Nanobody mutants against methylmalonyl-CoA epimerase

The target is methylmalonyl-CoA epimerase from Chloroflexota: MPFKIDHIAIVVENIEDALHVYRDALGLPLERIEDVPIEGVRTAFLPLPNGGGEIELVQPTQPDTGVAKFLRKRGEGIHHICLTVNDIEAAMRTLSARGLQVLEETPRLGAQGQKYVFIHPKSAHGVLLELYEKPE

The starting nanobody, numbered sequentially along its chain: QVQLVESGGGLVQPGGSLRLSCVASGFTFSNYAMNWFRQAPGKEREFVAGVYSGGGYKYYADSVKGRFTVSRDDAKNTVYLQMNSLKPEDTGVYYCKRREGKYYTALWGQGTQVTVSS

Here is the predicted structure of the unmutated complex.
Amino acid sequence: MPFKIDHIAIVVENIEDALHVYRDALGLPLERIEDVPIEGVRTAFLPLPNGGGEIELVQPTQPDTGVAKFLRKRGEGIHHICLTVNDIEAAMRTLSARGLQVLEETPRLGAQGQKYVFIHPKSAHGVLLELYEKPE
Amino acid sequence: QVQLVESGGGLVQPGGSLRLSCVASGFTFSNYAMNWFRQAPGKEREFVAGVYSGGGYKYYADSVKGRFTVSRDDAKNTVYLQMNSLKPEDTGVYYCKRREGKYYTALWGQGTQVTVSS
């Protein structure tokens, strides 16, 4: 079951403009930017100090992706909240039994081998939730 | 081809100084955080120092604070480690690392040997 916020992903039109708020005004350090053409996004990563999770600023770079559609339809804003769990398969079973719609039948794998799933926003009052598997 | 190449290691007496360099190629270096790690014989690799994209934030292991300085020159695709007041405990192979990201795995250099001995 969830024990930490991993990140909050925010869709923005332009990362450099958003950095005026998140890096320059709020003082969050910019750790890195990843360009991911196959996913059609550019993402800036701003960790909070003391292991408080991170802000991800997500800029669409292609017109027909889920992030691009989000931006056109809803404008800039929070795209999803990611929570960490220590056993993703157990969490999927428990949450499904509790009536949440887990979008994947089996966990997806990230580039670091981390397992993750999404929960449909209908199950969470309009919020897209992501679960990452990480050790406590 | 994506790679990191360290240089600048060598043999130095206690109290001496060395400057390590790591030249990156094959990726947009300025976008990434860069780290230095070291490995003493029979030990695991341990974190030494890191620097965020653009050089805006630097951080150090407690054992090297005040003695080592990390820096970067994005125009030369190079990260540096200035090591002052060296101790025998600093002996080991020093590795440059492009820190793992959400969409990319870590990239490691081959290492450069630092030996601090009288």

All structures and outcomes here are computed predictions about the interface, not measurements.

1. We begin with two nanobody swaps, Tyr32 to Lys in CDR1 and Gly101 to Ala in CDR3. Tyr32 grazes the target strand from Glu31 to Glu34, and the Gly101 backbone hydrogen-bonds to target Gln112. By the model, this mutant is far less likely to bind. It has no reliable placement on the target, and we cannot separate the two swaps.

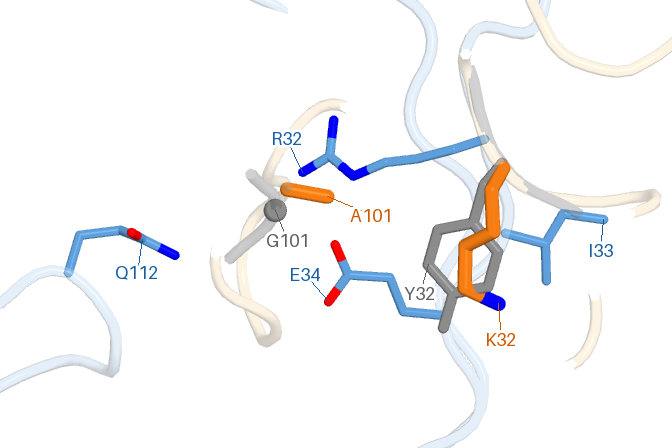
Tyr32 to Lys and Gly101 to Ala, laid onto the earlier pose near target Arg32, Ile33, Glu34 and Gln112, with old side chains gray, new ones orange and target residues blue. In every panel, a dashed line is a polar contact in that particular model; the text counts only contacts that most of the models share.

2. Next is Tyr104 to Trp in CDR3. The tyrosine rests against target Glu34 and hydrogen-bonds to the Asp35 backbone, while its own backbone bonds to target Gln112. The mutant underperforms badly in silico. Its position is uncertain; perhaps the larger ring cannot reproduce tyrosine's fit and hydroxyl bond.

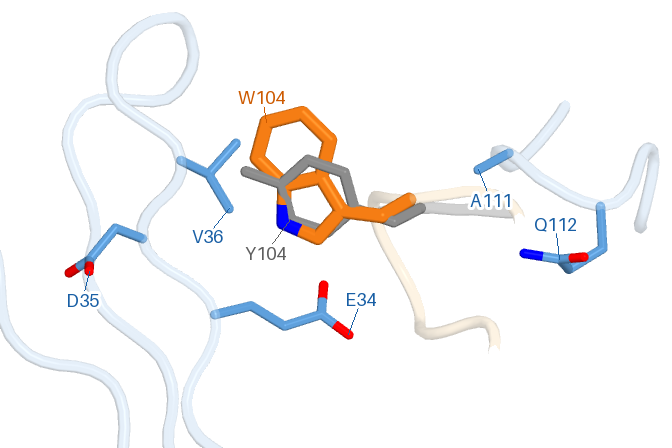
Tyr104 to Trp, with target Glu34, Asp35, Val36 and Gln112.

3. Now we try Tyr32 to Asp alone, replacing the ring that brushes target Glu31 through Glu34. Binding becomes much less likely, by the model. No dependable pose emerges. The nearby glutamates may repel aspartate, or the ring may matter more than its light contact suggests.

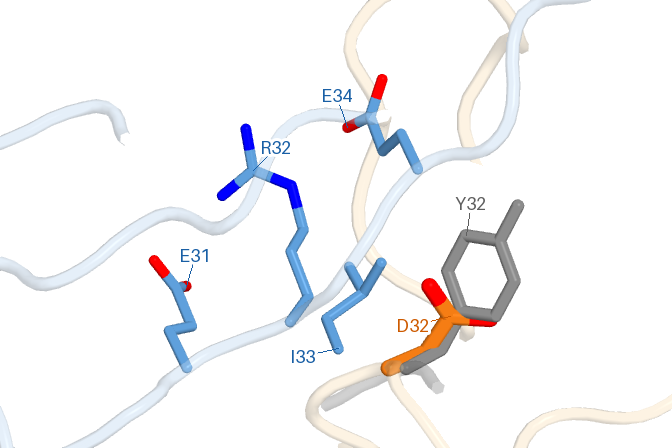
Tyr32 to Asp, laid onto the earlier pose beside target Glu31 through Glu34.

4. Glu100 to Gly removes a CDR3 side chain that leans on target Gln112. This mutant outperforms the start in silico and becomes the working design. Glycine only skims Gln112, but the nanobody's Tyr32 settles against target Arg32 and Glu34, and its Arg99 against Arg32. Its Lys102 lets go of target Glu34, Phe45 and Glu56. Glycine probably lets the loop reseat, while removing a negative charge near an acidic surface.

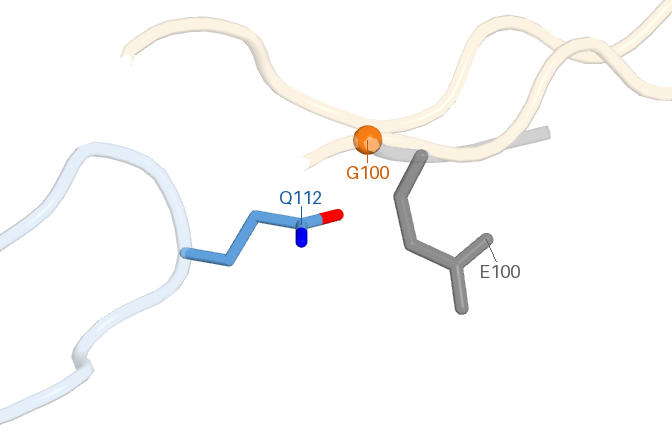
Glu100 to Gly, with target Gln112.

5. Here we pair Asn31 to Lys with Tyr52 to Phe. Asn31, in CDR1, lies against target Ile33, bonded backbone to backbone; Tyr52, in CDR2, covers target Pro29, Leu30, Glu31 and Pro47. The model rates the pair less likely to bind than the working design. Those contacts survive, and Lys31 adds a salt bridge to target Asp35, but it also approaches target Arg42. That repulsion may offset the bridge, though either swap could be responsible.

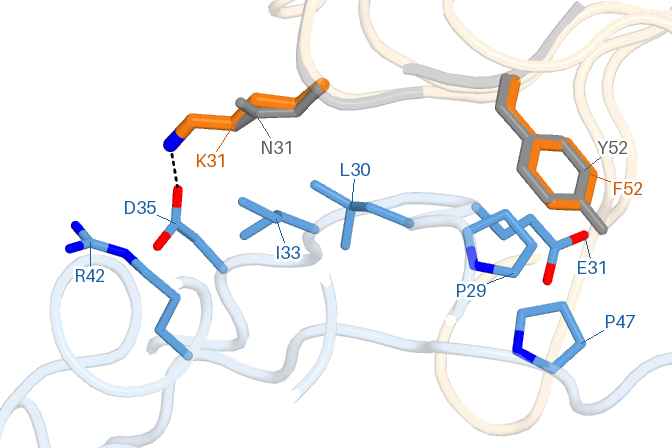
Asn31 to Lys and Tyr52 to Phe, with target Pro29, Leu30, Ile33, Asp35, Arg42 and Pro47.

6. Take Ser53 to Thr with Tyr104 to Ser. Ser53, in CDR2, touches target Leu30 and pairs backbones with Glu31; Tyr104 holds target Glu34 and Asp35. In silico, the mutant underperforms. Thr53 shifts its backbone pairing to Leu30, and Ser104 hydrogen-bonds to Glu34 but loses the ring's packing and the Asp35 bond. That loss is a plausible cause, though not isolated here.

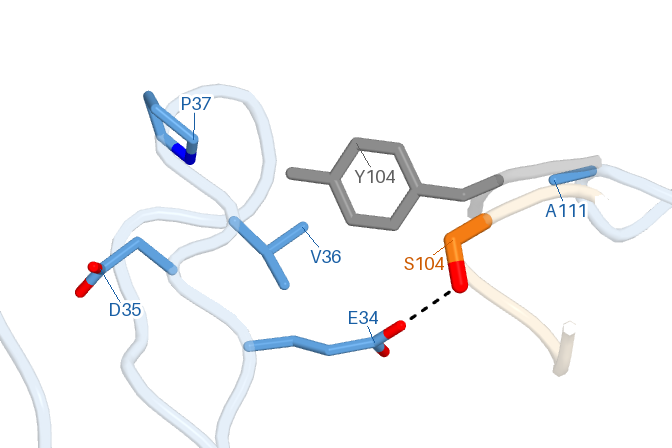
Tyr104 to Ser, with target Glu34, Asp35 and Val36.

7. Ser53 to Glu puts a charge where serine meets target Leu30 and Glu31. This mutant is far less likely to bind, by the model. Glu53 forms a salt bridge with target Arg23 and pairs backbones with Leu30, so the contacts do not readily explain the drop. A carboxylate may be costly beside a leucine and another glutamate.

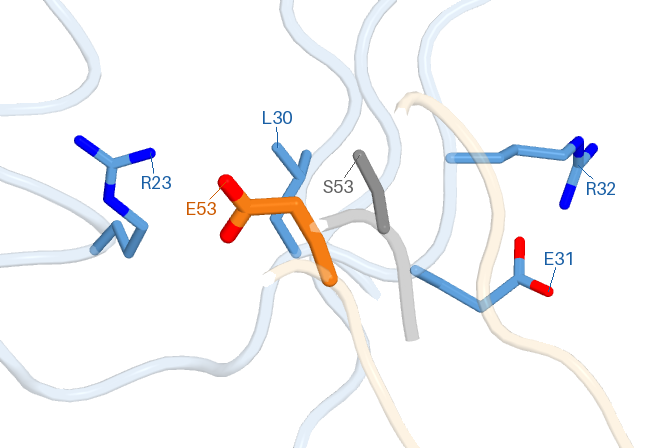
Ser53 to Glu, with target Arg23, Leu30 and Glu31.

8. We turn to Tyr103 to Phe with Tyr104 to Trp. In CDR3, Tyr103 lies against target Val36 and Glu39, and Tyr104 engages Glu34 and Asp35. The result underperforms severely in silico. The model cannot place it with any certainty. Trp104 alone did the same to the starting design, so we learn little about Phe103.

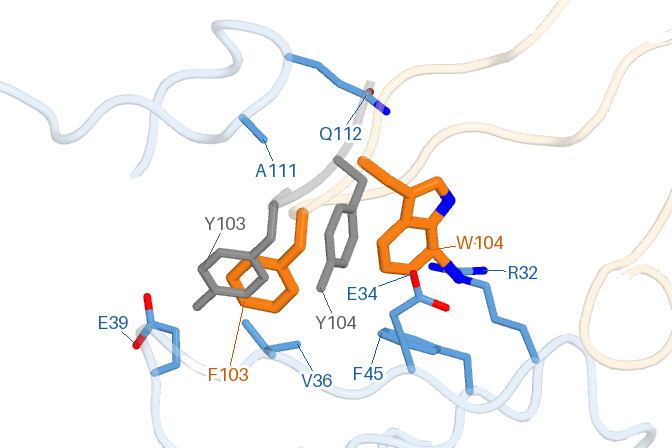
Tyr103 to Phe and Tyr104 to Trp, with target Glu34, Val36, Glu39 and Phe45.

9. Thr105 to Pro changes a CDR3 residue that sits against target Ala111. By the model, the mutant is less likely to bind. Proline only grazes Ala111 and Gln112, and the nanobody's Arg99 moves from target Arg32 to Glu31. The weaker Ala111 contact may account for the cost.

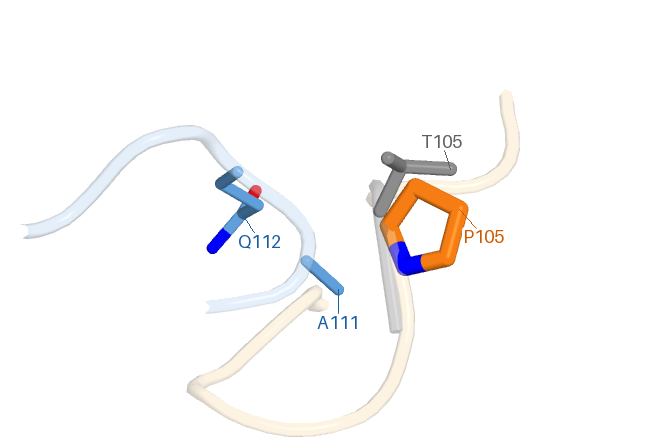
Thr105 to Pro, with target Ala111 and Gln112.

10. Now come Asn31 to Ser, at the contact with target Ile33, and Tyr104 to Asn, at the contacts with target Glu34 and Asp35. The mutant underperforms by a wide margin in silico. Ser31 keeps the Ile33 contacts, whereas Asn104 offers just a hydrogen bond to Glu34. Suspicion falls on the missing ring, although Ser31 may contribute.

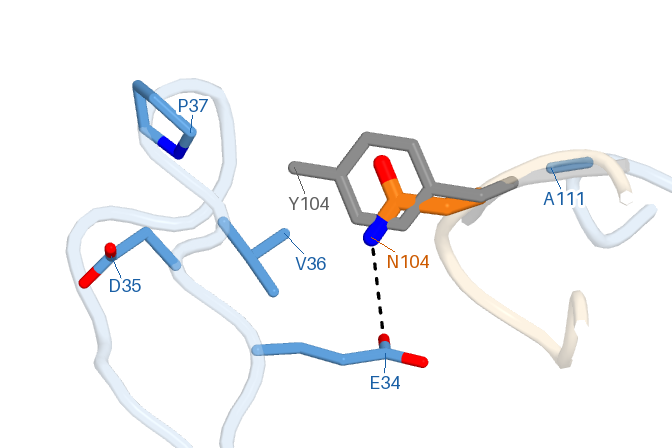
Tyr104 to Asn, with target Glu34, Asp35 and Val36.

11. Ser53 to Val is combined with Thr105 to Pro. The serine contacts target Leu30 and Glu31, and the threonine target Ala111. This pair is more likely to bind, by the model, and becomes the working design. Val53 nestles against Leu30 and pairs backbones with it, while Pro105 stays in light contact. The nanobody's Tyr57 gains a bond to the target Gly27 backbone, and its Arg99 a salt bridge to target Glu54. Since proline alone hurts, valine probably supplies the gain, its nonpolar side chain suiting the leucine.

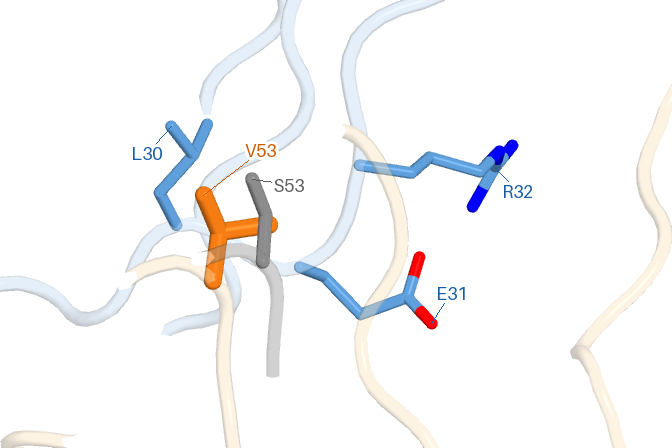
Ser53 to Val, with target Leu30, Glu31 and Arg32.

12. Tyr104 to Val replaces the ring that now lies along target Glu34 and Asp35 and bonds to the Asp35 backbone. In silico, this underperforms the working design. Valine still touches Glu34 but loses Asp35, presumably because it lacks both the reach and the hydroxyl.

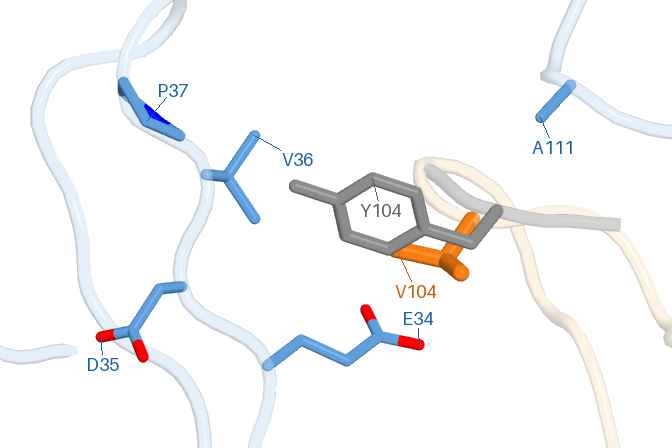
Tyr104 to Val, with target Glu34, Asp35 and Val36.

13. Tyr32 to Phe removes only a hydroxyl, from a ring resting on target Arg32 and Glu34. The model finds this mutant much less likely to bind. Phe32 keeps Arg32 but loses Glu34, and the nanobody's Ala106 loses its backbone bond to target Gln112. The hydroxyl seems to help seat the residue, although it shows no steady hydrogen bond to the target.

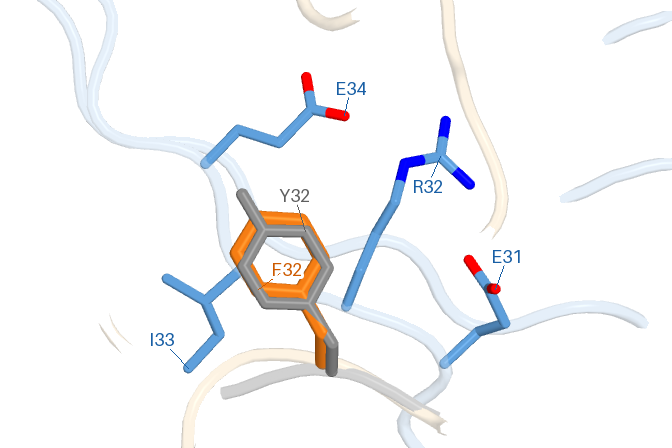
Tyr32 to Phe, with target Glu31 through Glu34.

14. We combine Tyr103 to Asp with Tyr104 to Val. The first tyrosine touches target Val36 and Glu39, the second Glu34 and Asp35. The mutant underperforms heavily in silico. Val104 again loses Asp35, while Asp103 keeps Val36, loses Glu39 and sits near the like charge of Glu34. The drop exceeds that of Val104 alone, suggesting a further cost from repulsion or the lost ring at 103.

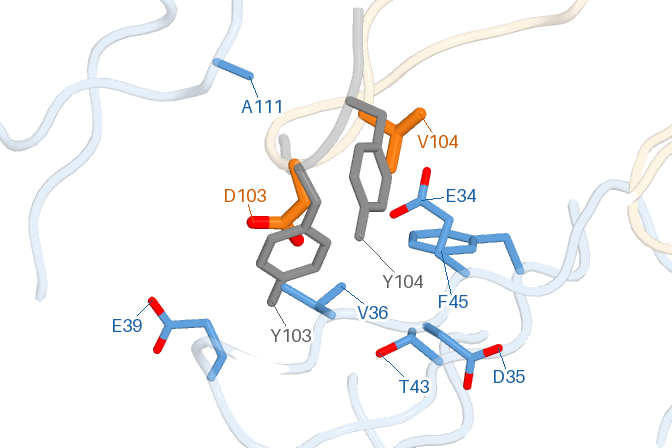
Tyr103 to Asp and Tyr104 to Val, with target Glu34, Asp35, Val36 and Glu39.

15. Consider Gly56 to Ile with Arg99 to Lys. Gly56, in CDR2, has no lasting target contact. Arg99, in CDR3, touches target Glu31 and forms a salt bridge with Glu54, but lies near the positive Arg32. This mutant outperforms the working design in silico and takes its place. Lys99 forms its salt bridge with Glu31 and no longer crowds Arg32, while Ile56 stays off the target. Better charge placement is a likely reason, but neither swap is tested alone.

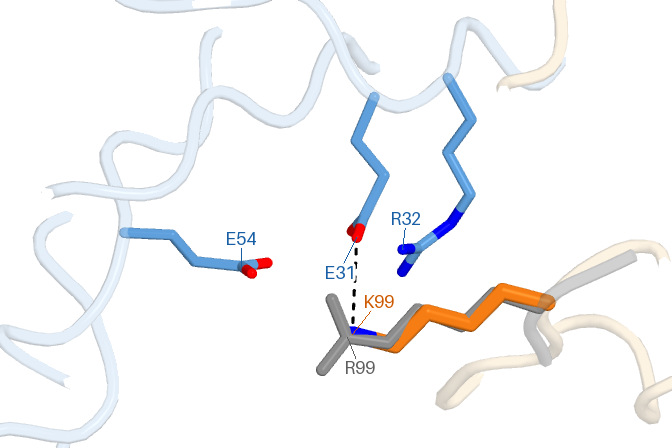
Arg99 to Lys, with target Glu31, Arg32 and Glu54.

16. Next we make Tyr32 to Leu and Gly100 to Ile. Tyr32 rests on target Arg32 and Glu34, and Gly100 skims Arg32 and Gln112. Binding is far less likely, by the model. Leu32 loses Glu34, and Ile100 only brushes Arg32. The nanobody's Gly101 releases target Gln114, and its Lys102 releases Ala111 and Tyr116. Bulk at 100 may displace the loop, though losing Tyr32 could suffice.

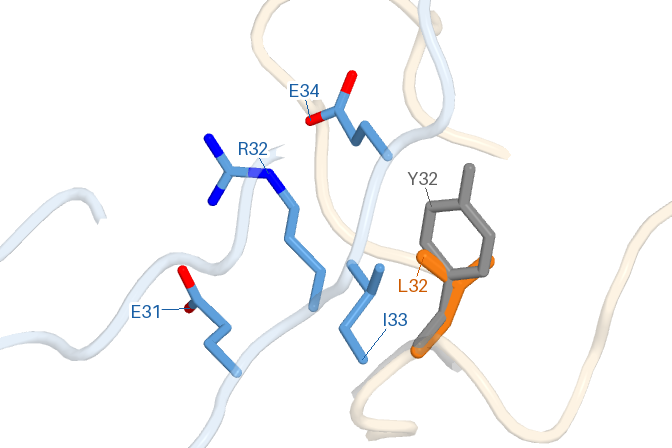
Tyr32 to Leu, with target Glu31 through Glu34.

17. Lys99 to Arg and Gly100 to Glu restore two starting residues. Lys99 forms a salt bridge with target Glu31, and Gly100 lightly touches target Arg32 and Gln112. In silico, the mutant greatly underperforms. Arg99 keeps the bridge and Glu100 grazes Arg32, but the nanobody's Lys102 leaves target Ala111 for its original partners, Glu34, Phe45 and Glu56. Its Gly101 loses target Gln114, and its Tyr32 loses Glu34. This largely reverses the shift in mutant 4, pointing to Glu100 without clearing Arg99.

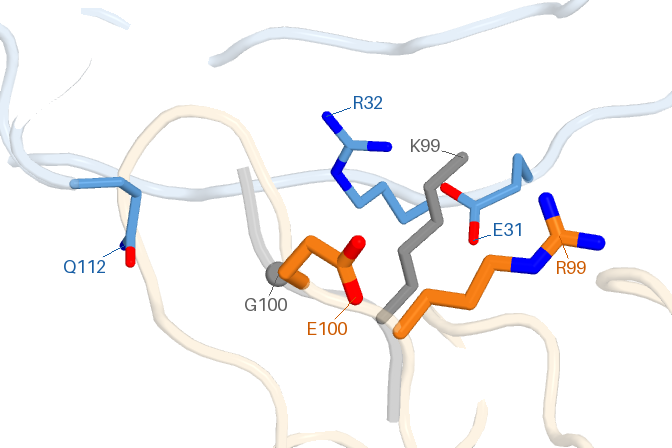
Lys99 to Arg and Gly100 to Glu, with target Glu31, Arg32 and Gln112.

The best design is mutant 15, which carries Ser53 to Val, Gly56 to Ile, Arg99 to Lys, Glu100 to Gly and Thr105 to Pro. It has a confidently predicted interface and, by the model, is far more likely to bind than the start.

Its sequence is: QVQLVESGGGLVQPGGSLRLSCVASGFTFSNYAMNWFRQAPGKEREFVAGVYVGGIYKYYADSVKGRFTVSRDDAKNTVYLQMNSLKPEDTGVYYCKRKGGKYYPALWGQGTQVTVSS

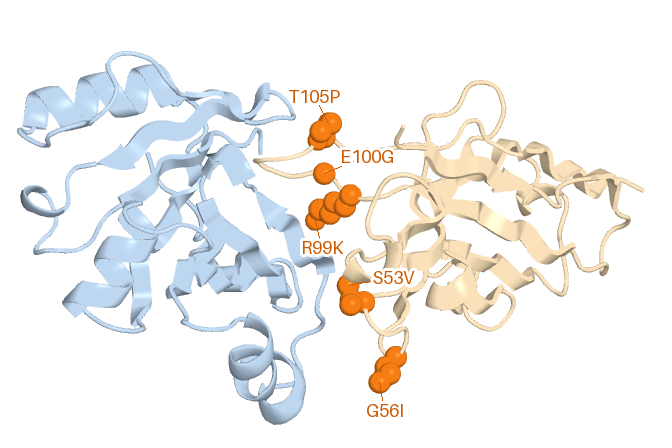
The final complex, with the target pale blue, the nanobody pale orange and side chains that differ from the start as orange spheres.

So what does this target want? The predictions favor a binder that follows its acidic stretch from Leu30 to Asp35, with backbone bonds from nanobody Asn31, Ala33 and Val53. They favor tyrosine at 32, against target Arg32 and Glu34, and at 104, where it reaches the Asp35 backbone. Nanobody Tyr52 covers target Pro29 through Glu31, and Tyr103 covers Val36 and Glu39, though neither is changed alone.

They also favor a small nonpolar residue at 53 beside target Leu30, a positive charge at 99 facing Glu31, and glycine at 100. That glycine appears to let CDR3 reach target Ala111, Gln112 and Gln114, with Lys102 meeting target Tyr116 and Glu130. Ile56 and Pro105 have no demonstrated benefit of their own.

The predictions argue against acidic residues at nanobody positions 32, 53, 100 and 103, and against every replacement tried for Tyr32 or Tyr104, even close aromatic relatives. A new salt bridge alone is no assurance of better predicted binding.